The target is a bacterial cysteine hydrolase: MNITDVAVLVIDMQQDFLSPASPLFVAGGPAMVPNLQRALKAARSANASIIHATRRHRATGIDVDQSRRALFAETGGFLVAGTPGAEELPQLAPTSGDFTVVKTRWSAFFATDLDALLRRLGTHRLILTGVQTPNCIRATANDALSLDYATTVLSDATASQTDEIQLSNLRDLAAMGVEIMTVSQFELSLGL

The starting binder is a nanobody: DVQLVESGGGLVQPGGSLRLSCAASGRISSAYSLGWFRQAPGKEREFVVAISASGFTNDAVSLEGRFTISRDNAKNTVYLQINSLRPEDTAVYYCASGFLISSDSKDPEEYVDYWGQGTLVTVSS

The two are predicted to dock like this:
């Protein structure tokens, strides 16, 4: 199988989403990190493309989505470009050959060049990892399906606030045509 | 209104082979996995093998590769080829479908939404 048509998205694996002190903390996030590291190792071994999608805001908050403007003001900001909170976890940081896409909304496709990048890479199957399953993962998956990508979510390399939220959203995604895999199944799909 | 209908069970001799079929009807998402579980007399139901929508398979390590699953997406049917049958393979075999069926899960049944009624396989001793 030609695996050059597979791309892995690493979505929002940033300090402000993964630090317990942050107002944006995703409780399931830290425990999932080792699984995501395994997925990236497998993708690199198979020469699949890796794209990091991160949310980064201007310090003024002018580009914060309407529903979060009050929280942004109350906390003094989050995910501000150039601050530690906006940086990806060091163990997941981009390496040579990885791509980066910056977003200000939930979907990695919304108002970004992600679709153009994926088309140029020849991608037909998109593998979604990161946080948060009911938010950025779900929004990105919906756009991917609408753009006719074969779309896969890794159940143990994505995370939510609770197991119930994770289960409910994975079931909804599958009902819409998103394939759900574990990292081990993903490794097998790559011939590993 | 989803139905999974197994067929192909029966009596076989040790060392023999058997092929089970499971036809799925109704609206099952094309992204769902299909798989097989079994329940021997007096034991808990256990995972045997599954195949994802994209065709990737996973099986219980203890079965030593004697069980092969295949899928015909056009007919929405899954097959289980059982080779080198042993008396301990005697069980009711259930077809299952869910959004994820994996030997990696501590509970492989956790995400199963649909079950067949089962077909009995008896391996004479």

All structures and outcomes here are computed predictions, and none comes from an experiment. Residues are numbered sequentially along each chain, not by an antibody scheme.

The site centres on a target strand, Glu179 to Met181, with helical residues on either side: Leu167, Leu170, Arg171 and Ala174 before it, and Gln185, Leu188 and Ser189 after it. From the binder's CDR1, Ser29, Ala31 and Tyr32 meet the target around Ala174 and Gly177. In CDR2, Ser52 and Ser54 hydrogen-bond to target Glu179, and Phe56 rests on target Met181. CDR3 supplies the hydrophobic pair Phe99 and Leu100, and its Asp113 forms a salt bridge with target Arg171. Every mutation is made in the binder, on the best design so far, called the baseline.

The mutant with Ile101 to Leu and Ser103 to Asp is predicted to bind the target better. Position 101 gives up a backbone hydrogen bond to target Gln185, and position 103 has no lasting contact before or after. The benefit may be indirect: binder Phe56 trades target Met1 for Leu188, and binder Glu110 settles against target Leu167. Both mutations enter the baseline.

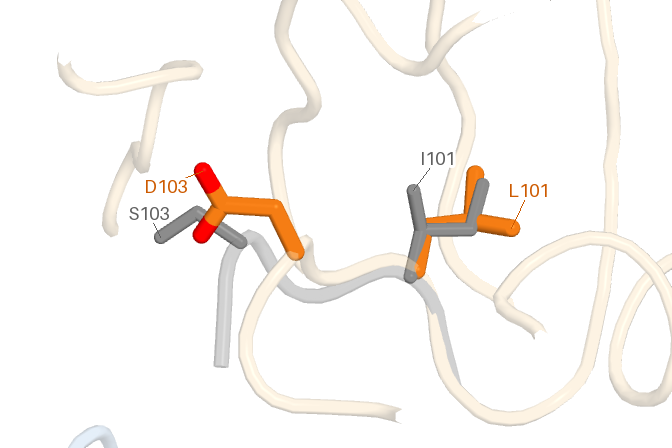
Ile101 to Leu and Ser103 to Asp, with old side chains gray and new ones orange; target residues, blue in other close-ups, are too distant to appear. Each close-up shows one of several predicted models, with close polar atoms joined by dashes; the description keeps to bonds found in a majority of the models.

Ala53 to Pro with Leu100 to Met renders the binder far less potent in the prediction. In the baseline, Ala53 grazes target Glu179, while Leu100 lies across target Ile180, Met181 and Thr182. The mutant cannot be placed reliably, so its contacts offer no explanation, and the baseline stands.

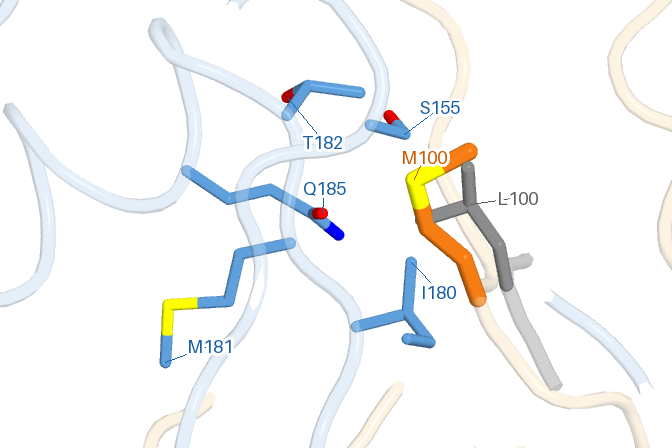
Leu100 to Met beside target Ile180, Met181 and Thr182.

The binder bearing Ile28 to Leu, Ala53 to Pro and Leu100 to Met is expected to hold the target far less well than the baseline. Position 28 stays off the interface, and Pro53 leans on target Glu179. Met100 keeps target Ile180 and Thr182 but loses Met181, and binder Glu110 leaves target Leu167. These losses may contribute, although no single mutation can be blamed.

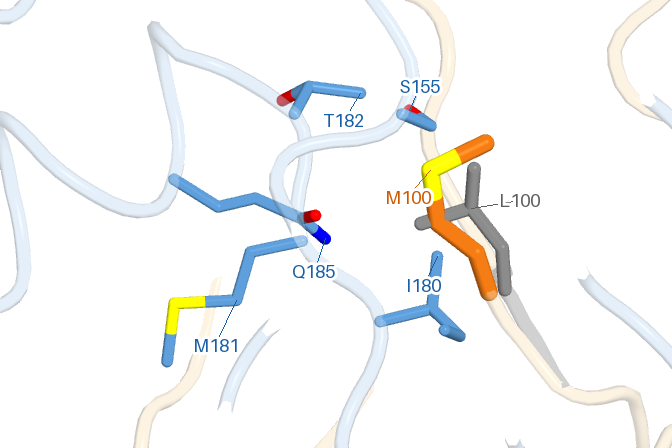
Leu100 to Met in the triple mutant, with target Ser155 and Ile180 to Thr182.

With Ala31 to Val, Ser52 to Arg and Asp104 to Asn, predicted affinity falls sharply. The original residues sit against target Gly177, near Glu179 and hydrogen-bonded to Thr182, respectively. Arginine could in principle pair with the glutamate, but no dependable complex emerges. Crowding by the larger side chains is one possible cause.

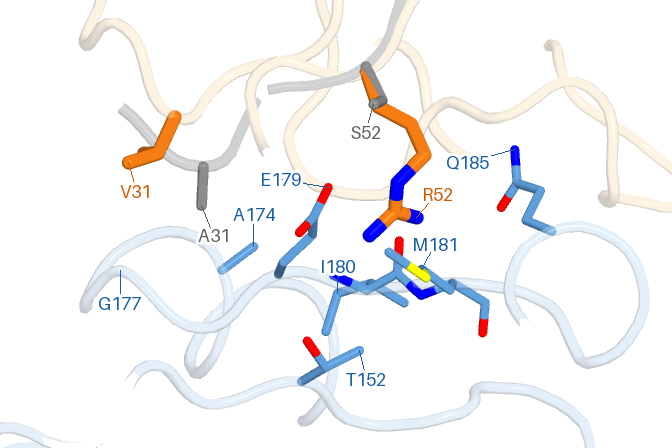
Ala31 to Val and Ser52 to Arg, laid onto the baseline pose near target Gly177 and Glu179.

For Ile28 to Leu with Leu100 to Met, the forecast is much weaker binding. Leu28 again finds no partner, while Met100 keeps the target contacts of the leucine it replaces and adds target Ser155. The contacts do not explain the decline, and the pair is dropped.

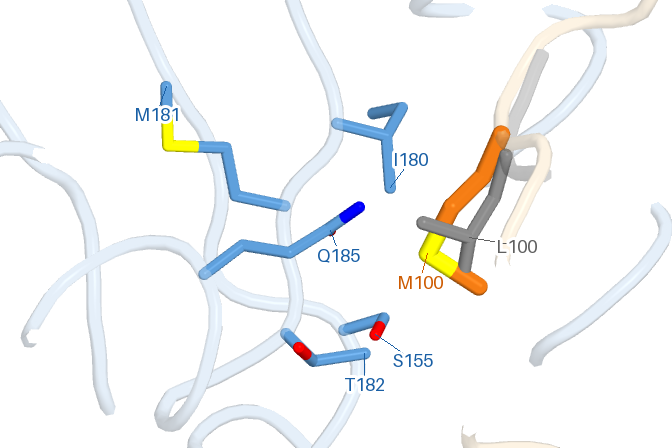
Leu100 to Met among target Ser155, Ile180, Met181 and Thr182.

The mutant with Phe99 to Pro and Lys106 to Glu binds the target worse in the model. The phenylalanine ring spans target Leu167, Leu170, Arg171, Ala174 and Ile180, whereas proline reaches only Arg171 and Ala174. Binder Tyr111 picks up target Leu170, but lost hydrophobic cover remains the likely cost. The charge reversal at 106, away from the interface, may also matter.

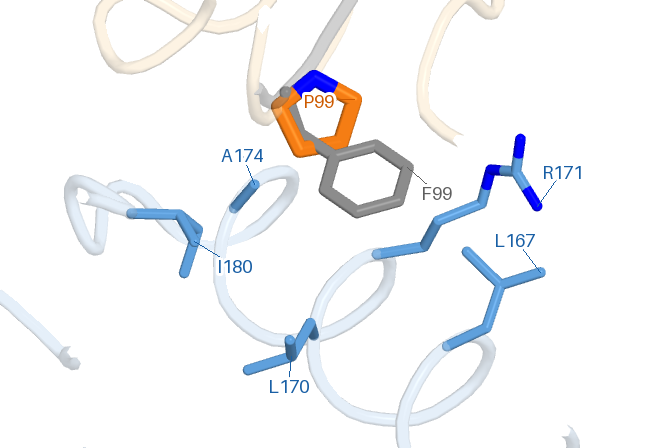
Phe99 to Pro facing target Leu167, Leu170, Arg171, Ala174 and Ile180.

Ser102 to Gly with Lys106 to Glu is predicted to make the binder far less potent. Ser102 only brushes target Gln185, and Lys106 has no steady partner, so little direct contact is at stake. The mutant has no trustworthy placement, perhaps because this combination changes the shape of CDR3.

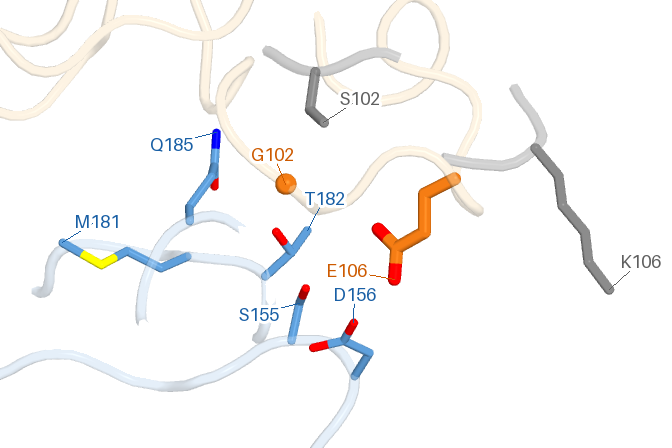
Ser102 to Gly and Lys106 to Glu, laid onto the baseline pose with target Asp156, Thr182 and Gln185.

The binder carrying Ser102 to Gly and Glu110 to Lys is modelled as sticking far worse than the baseline. Glu110 rests on target Leu167 and hydrogen-bonds through its backbone to target Arg171. Lysine keeps neither interaction and brings a positive charge near the arginine, which is plausibly unfavorable. Gly102 loses touch with target Gln185, and the bond from binder Asp104 to target Thr182 also goes.

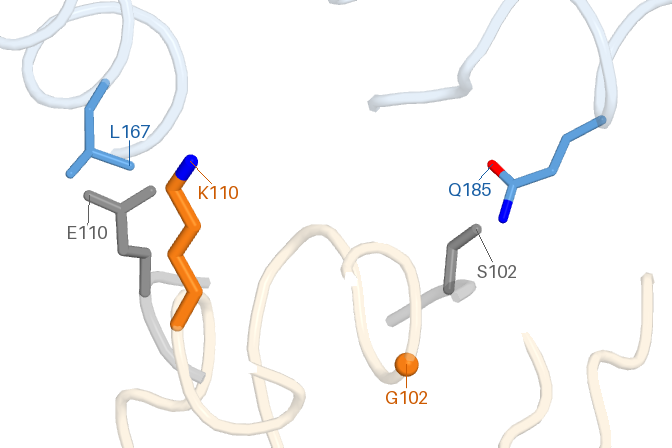
Glu110 to Lys and Ser102 to Gly, with target Leu167 and Gln185.

With Ile28 to Leu and Glu110 to Lys, computed affinity decreases. Leu28 makes no stable contact, and Lys110 merely skims target Asp163, Leu167 and Arg171. Lysine has now lost the glutamate's interactions alongside different companion mutations, which suggests that it suits this position poorly.

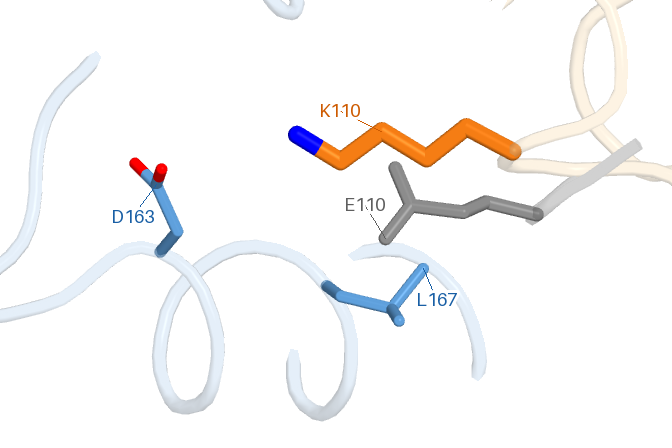
Glu110 to Lys near target Asp163 and Leu167.

The prediction for Tyr32 to Leu with Asp104 to Thr is much poorer binding. The mutations remove an aromatic ring from target Ala174 and replace a residue that hydrogen-bonds to target Thr182. Either could matter, but the mutant's position on the target is too uncertain to say.

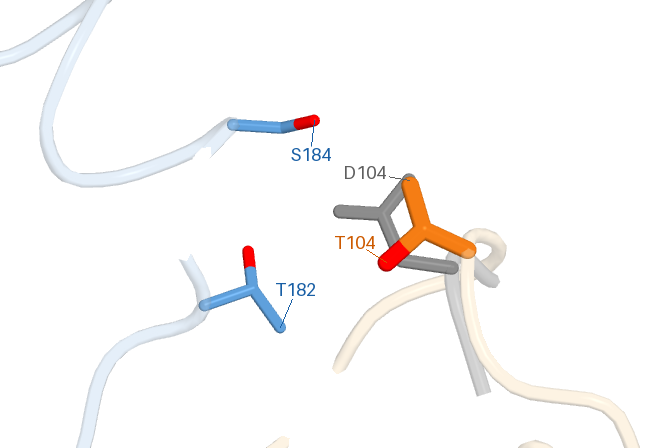
Asp104 to Thr beside target Thr182 and Ser184.

The mutant combining Ser52 to Leu, Asn58 to Thr and Asp113 to Leu is expected to bind worse. Leu52 gains packing against target Glu179 and Met181, and Thr58 lightly touches target Gln185 and Leu188. Leu113, being uncharged, cannot keep the salt bridge to target Arg171, a loss that probably outweighs the added packing. The baseline is unchanged.

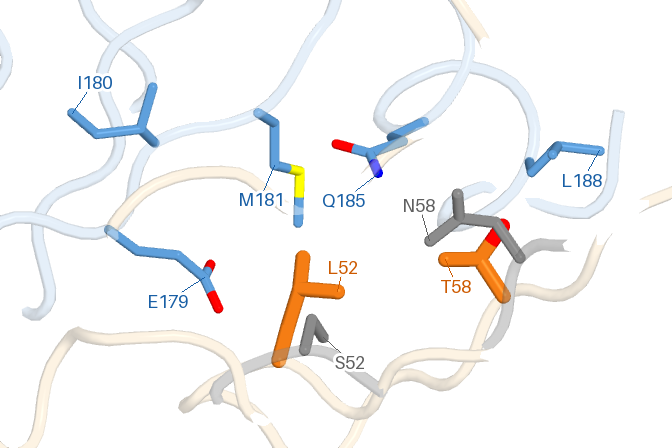
Ser52 to Leu and Asn58 to Thr, with target Glu179, Met181, Gln185 and Leu188.

Gly98 to Leu with Leu100 to Met renders the binder more potent in the calculation. Leu98 has no steady contact with the target, and Met100 holds only target Ile180. Around them, binder Asp103 takes over the hydrogen bond to target Thr182 from binder Asp104, despite nearing the like charge of target Asp156. Binder Tyr32 gains target Ala175, while binder Phe99 and Glu110 release target Ala174 and Leu167, respectively. Since the earlier Met100 mutants all fare badly, Leu98 may reshape the loop in a way that accommodates methionine. Both mutations are carried forward.

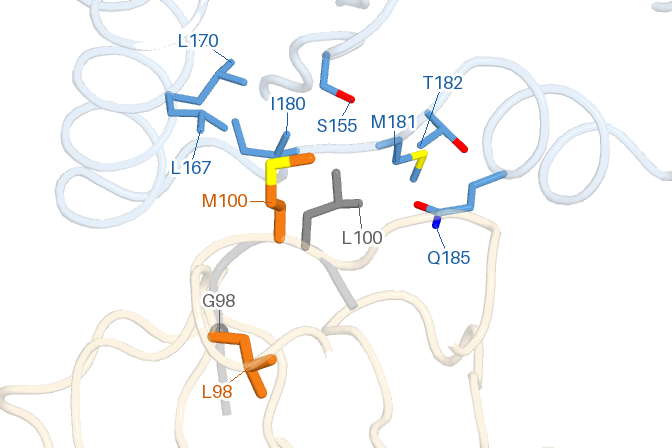
Gly98 to Leu and Leu100 to Met, with target Leu167, Leu170, Ile180 and Thr182.

The binder bearing Ser102 to Gly, Ser105 to Pro and Pro108 to Gln is predicted to stick better than this new baseline. Gly102 grazes target Gln185 as serine does, and the other positions stay clear of the target. Binder Met100 gains target Ser155 and binder Glu110 regains target Leu167, although binder Asp103 loses a hydrogen bond to target Ser184. Glycine and proline alter backbone freedom, so the gain may lie in loop shape, with the effect of Gly102 depending on its neighbors. All three join the baseline.

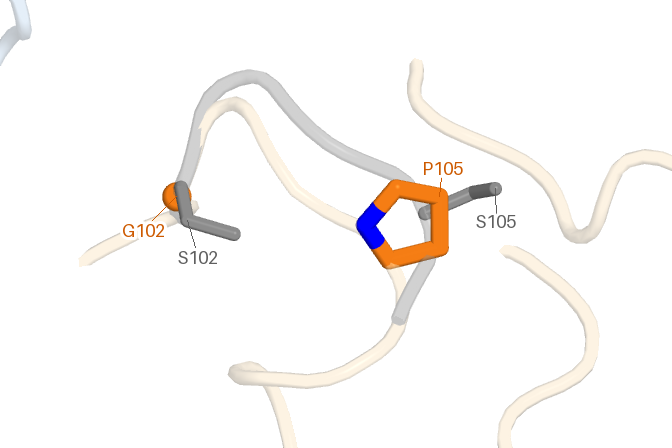
Ser102 to Gly and Ser105 to Pro, with no target residue near enough to draw.

With Ser54 to Asn and Gly102 to Glu, modelled affinity drops. Ser54 hydrogen-bonds to target Glu179 through both backbone and side chain, whereas the longer asparagine lies against target Met181 instead. Binder Phe56 loses target Met181 and Ser189, and Glu102 remains marginal at target Gln185. New bonds from binder Asp103 to target Ser184 and Gln185 apparently do not compensate.

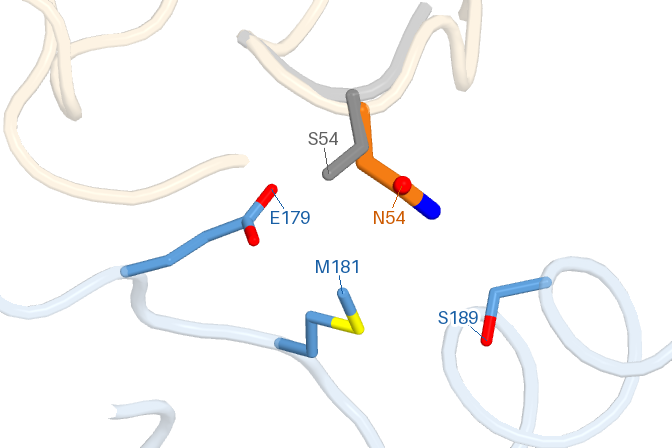
Ser54 to Asn beside target Glu179, Met181 and Ser189.

For Ser52 to Asn with Glu110 to Ile, the expectation is far weaker binding. Asn52 only skirts target Glu179 and Met181, and Ile110, though hydrophobic, loses target Leu167. Binder Asn58 and Phe99 gain contacts, but binder Phe56 leaves target Met181, and binder Met100 leaves target Ser155 and Ile180. Disturbed packing along the central strand may account for the decline.

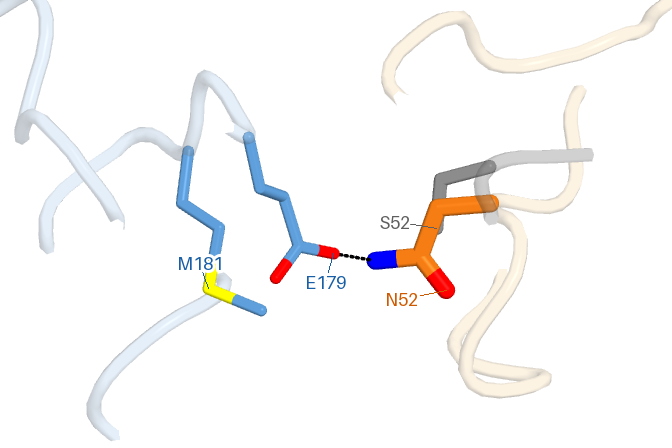
Ser52 to Asn near target Glu179 and Met181.

The mutant with Phe56 to His and Asp103 to Leu is computed to bind far worse. Histidine retains target Gln185, Leu188 and Ser189 and adds a hydrogen bond to the Gln185 backbone, but this smaller, more polar ring loses target Met181. Leu103 escapes the repulsion from target Asp156 at the price of the hydrogen bond to target Thr182, and binder Met100 loses target Ser155. Either mutation could be responsible, and neither is kept.

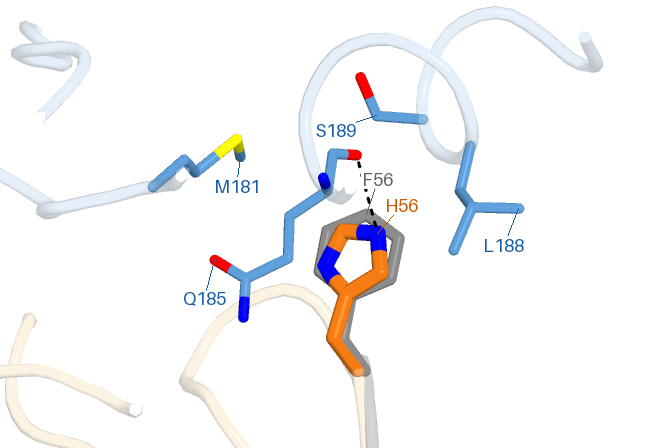
Phe56 to His against target Met181, Gln185, Leu188 and Ser189.

The best design overall carries Gly98 to Leu, Leu100 to Met, Ile101 to Leu, Ser102 to Gly, Ser103 to Asp, Ser105 to Pro and Pro108 to Gln. It is predicted to bind far better than the starting nanobody, with a confidently modelled interface.

Its sequence is: DVQLVESGGGLVQPGGSLRLSCAASGRISSAYSLGWFRQAPGKEREFVVAISASGFTNDAVSLEGRFTISRDNAKNTVYLQINSLRPEDTAVYYCASLFMLGDDPKDQEEYVDYWGQGTLVTVSS

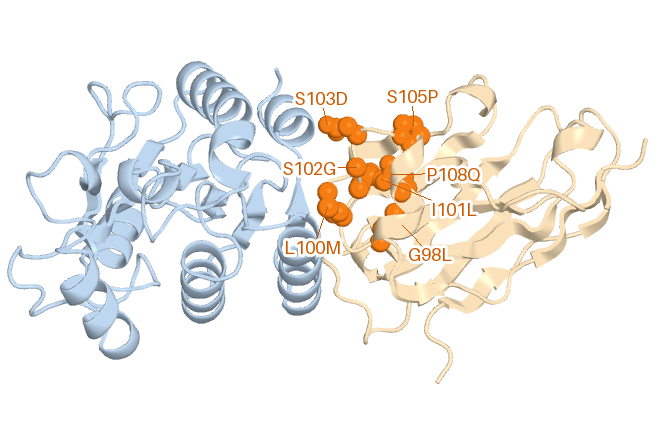
The final complex, with the target pale blue, the binder pale orange and side chains that differ from the start as orange spheres.

Against this target, the predictions favor hydrophobic side chains at three binder positions: an aromatic ring at 56 over target Met181 and Leu188, another at 99 over target Leu167 and Leu170, and an aliphatic chain at 100 against target Ile180. Polar anchors surround them. A small hydroxyl at binder position 54 engages target Glu179, an acid at 113 pairs with target Arg171, and an aspartate at 103 or 104 bonds to target Thr182. Binder Ser29 and Tyr32 hold the edge at target Ala174 and Ala175, and in the final design the backbone of binder Leu101 bonds to target Gln185.

The predictions disfavor combinations that remove these rings or anchors, enlarge binder Ser52, or replace binder Glu110 with lysine or isoleucine. Every gain comes from grouped mutations in CDR3, mostly at positions with little direct contact. Such mutations are best judged together, since binder Met100 and Gly102 each appear in much poorer mutants as well as in the best design.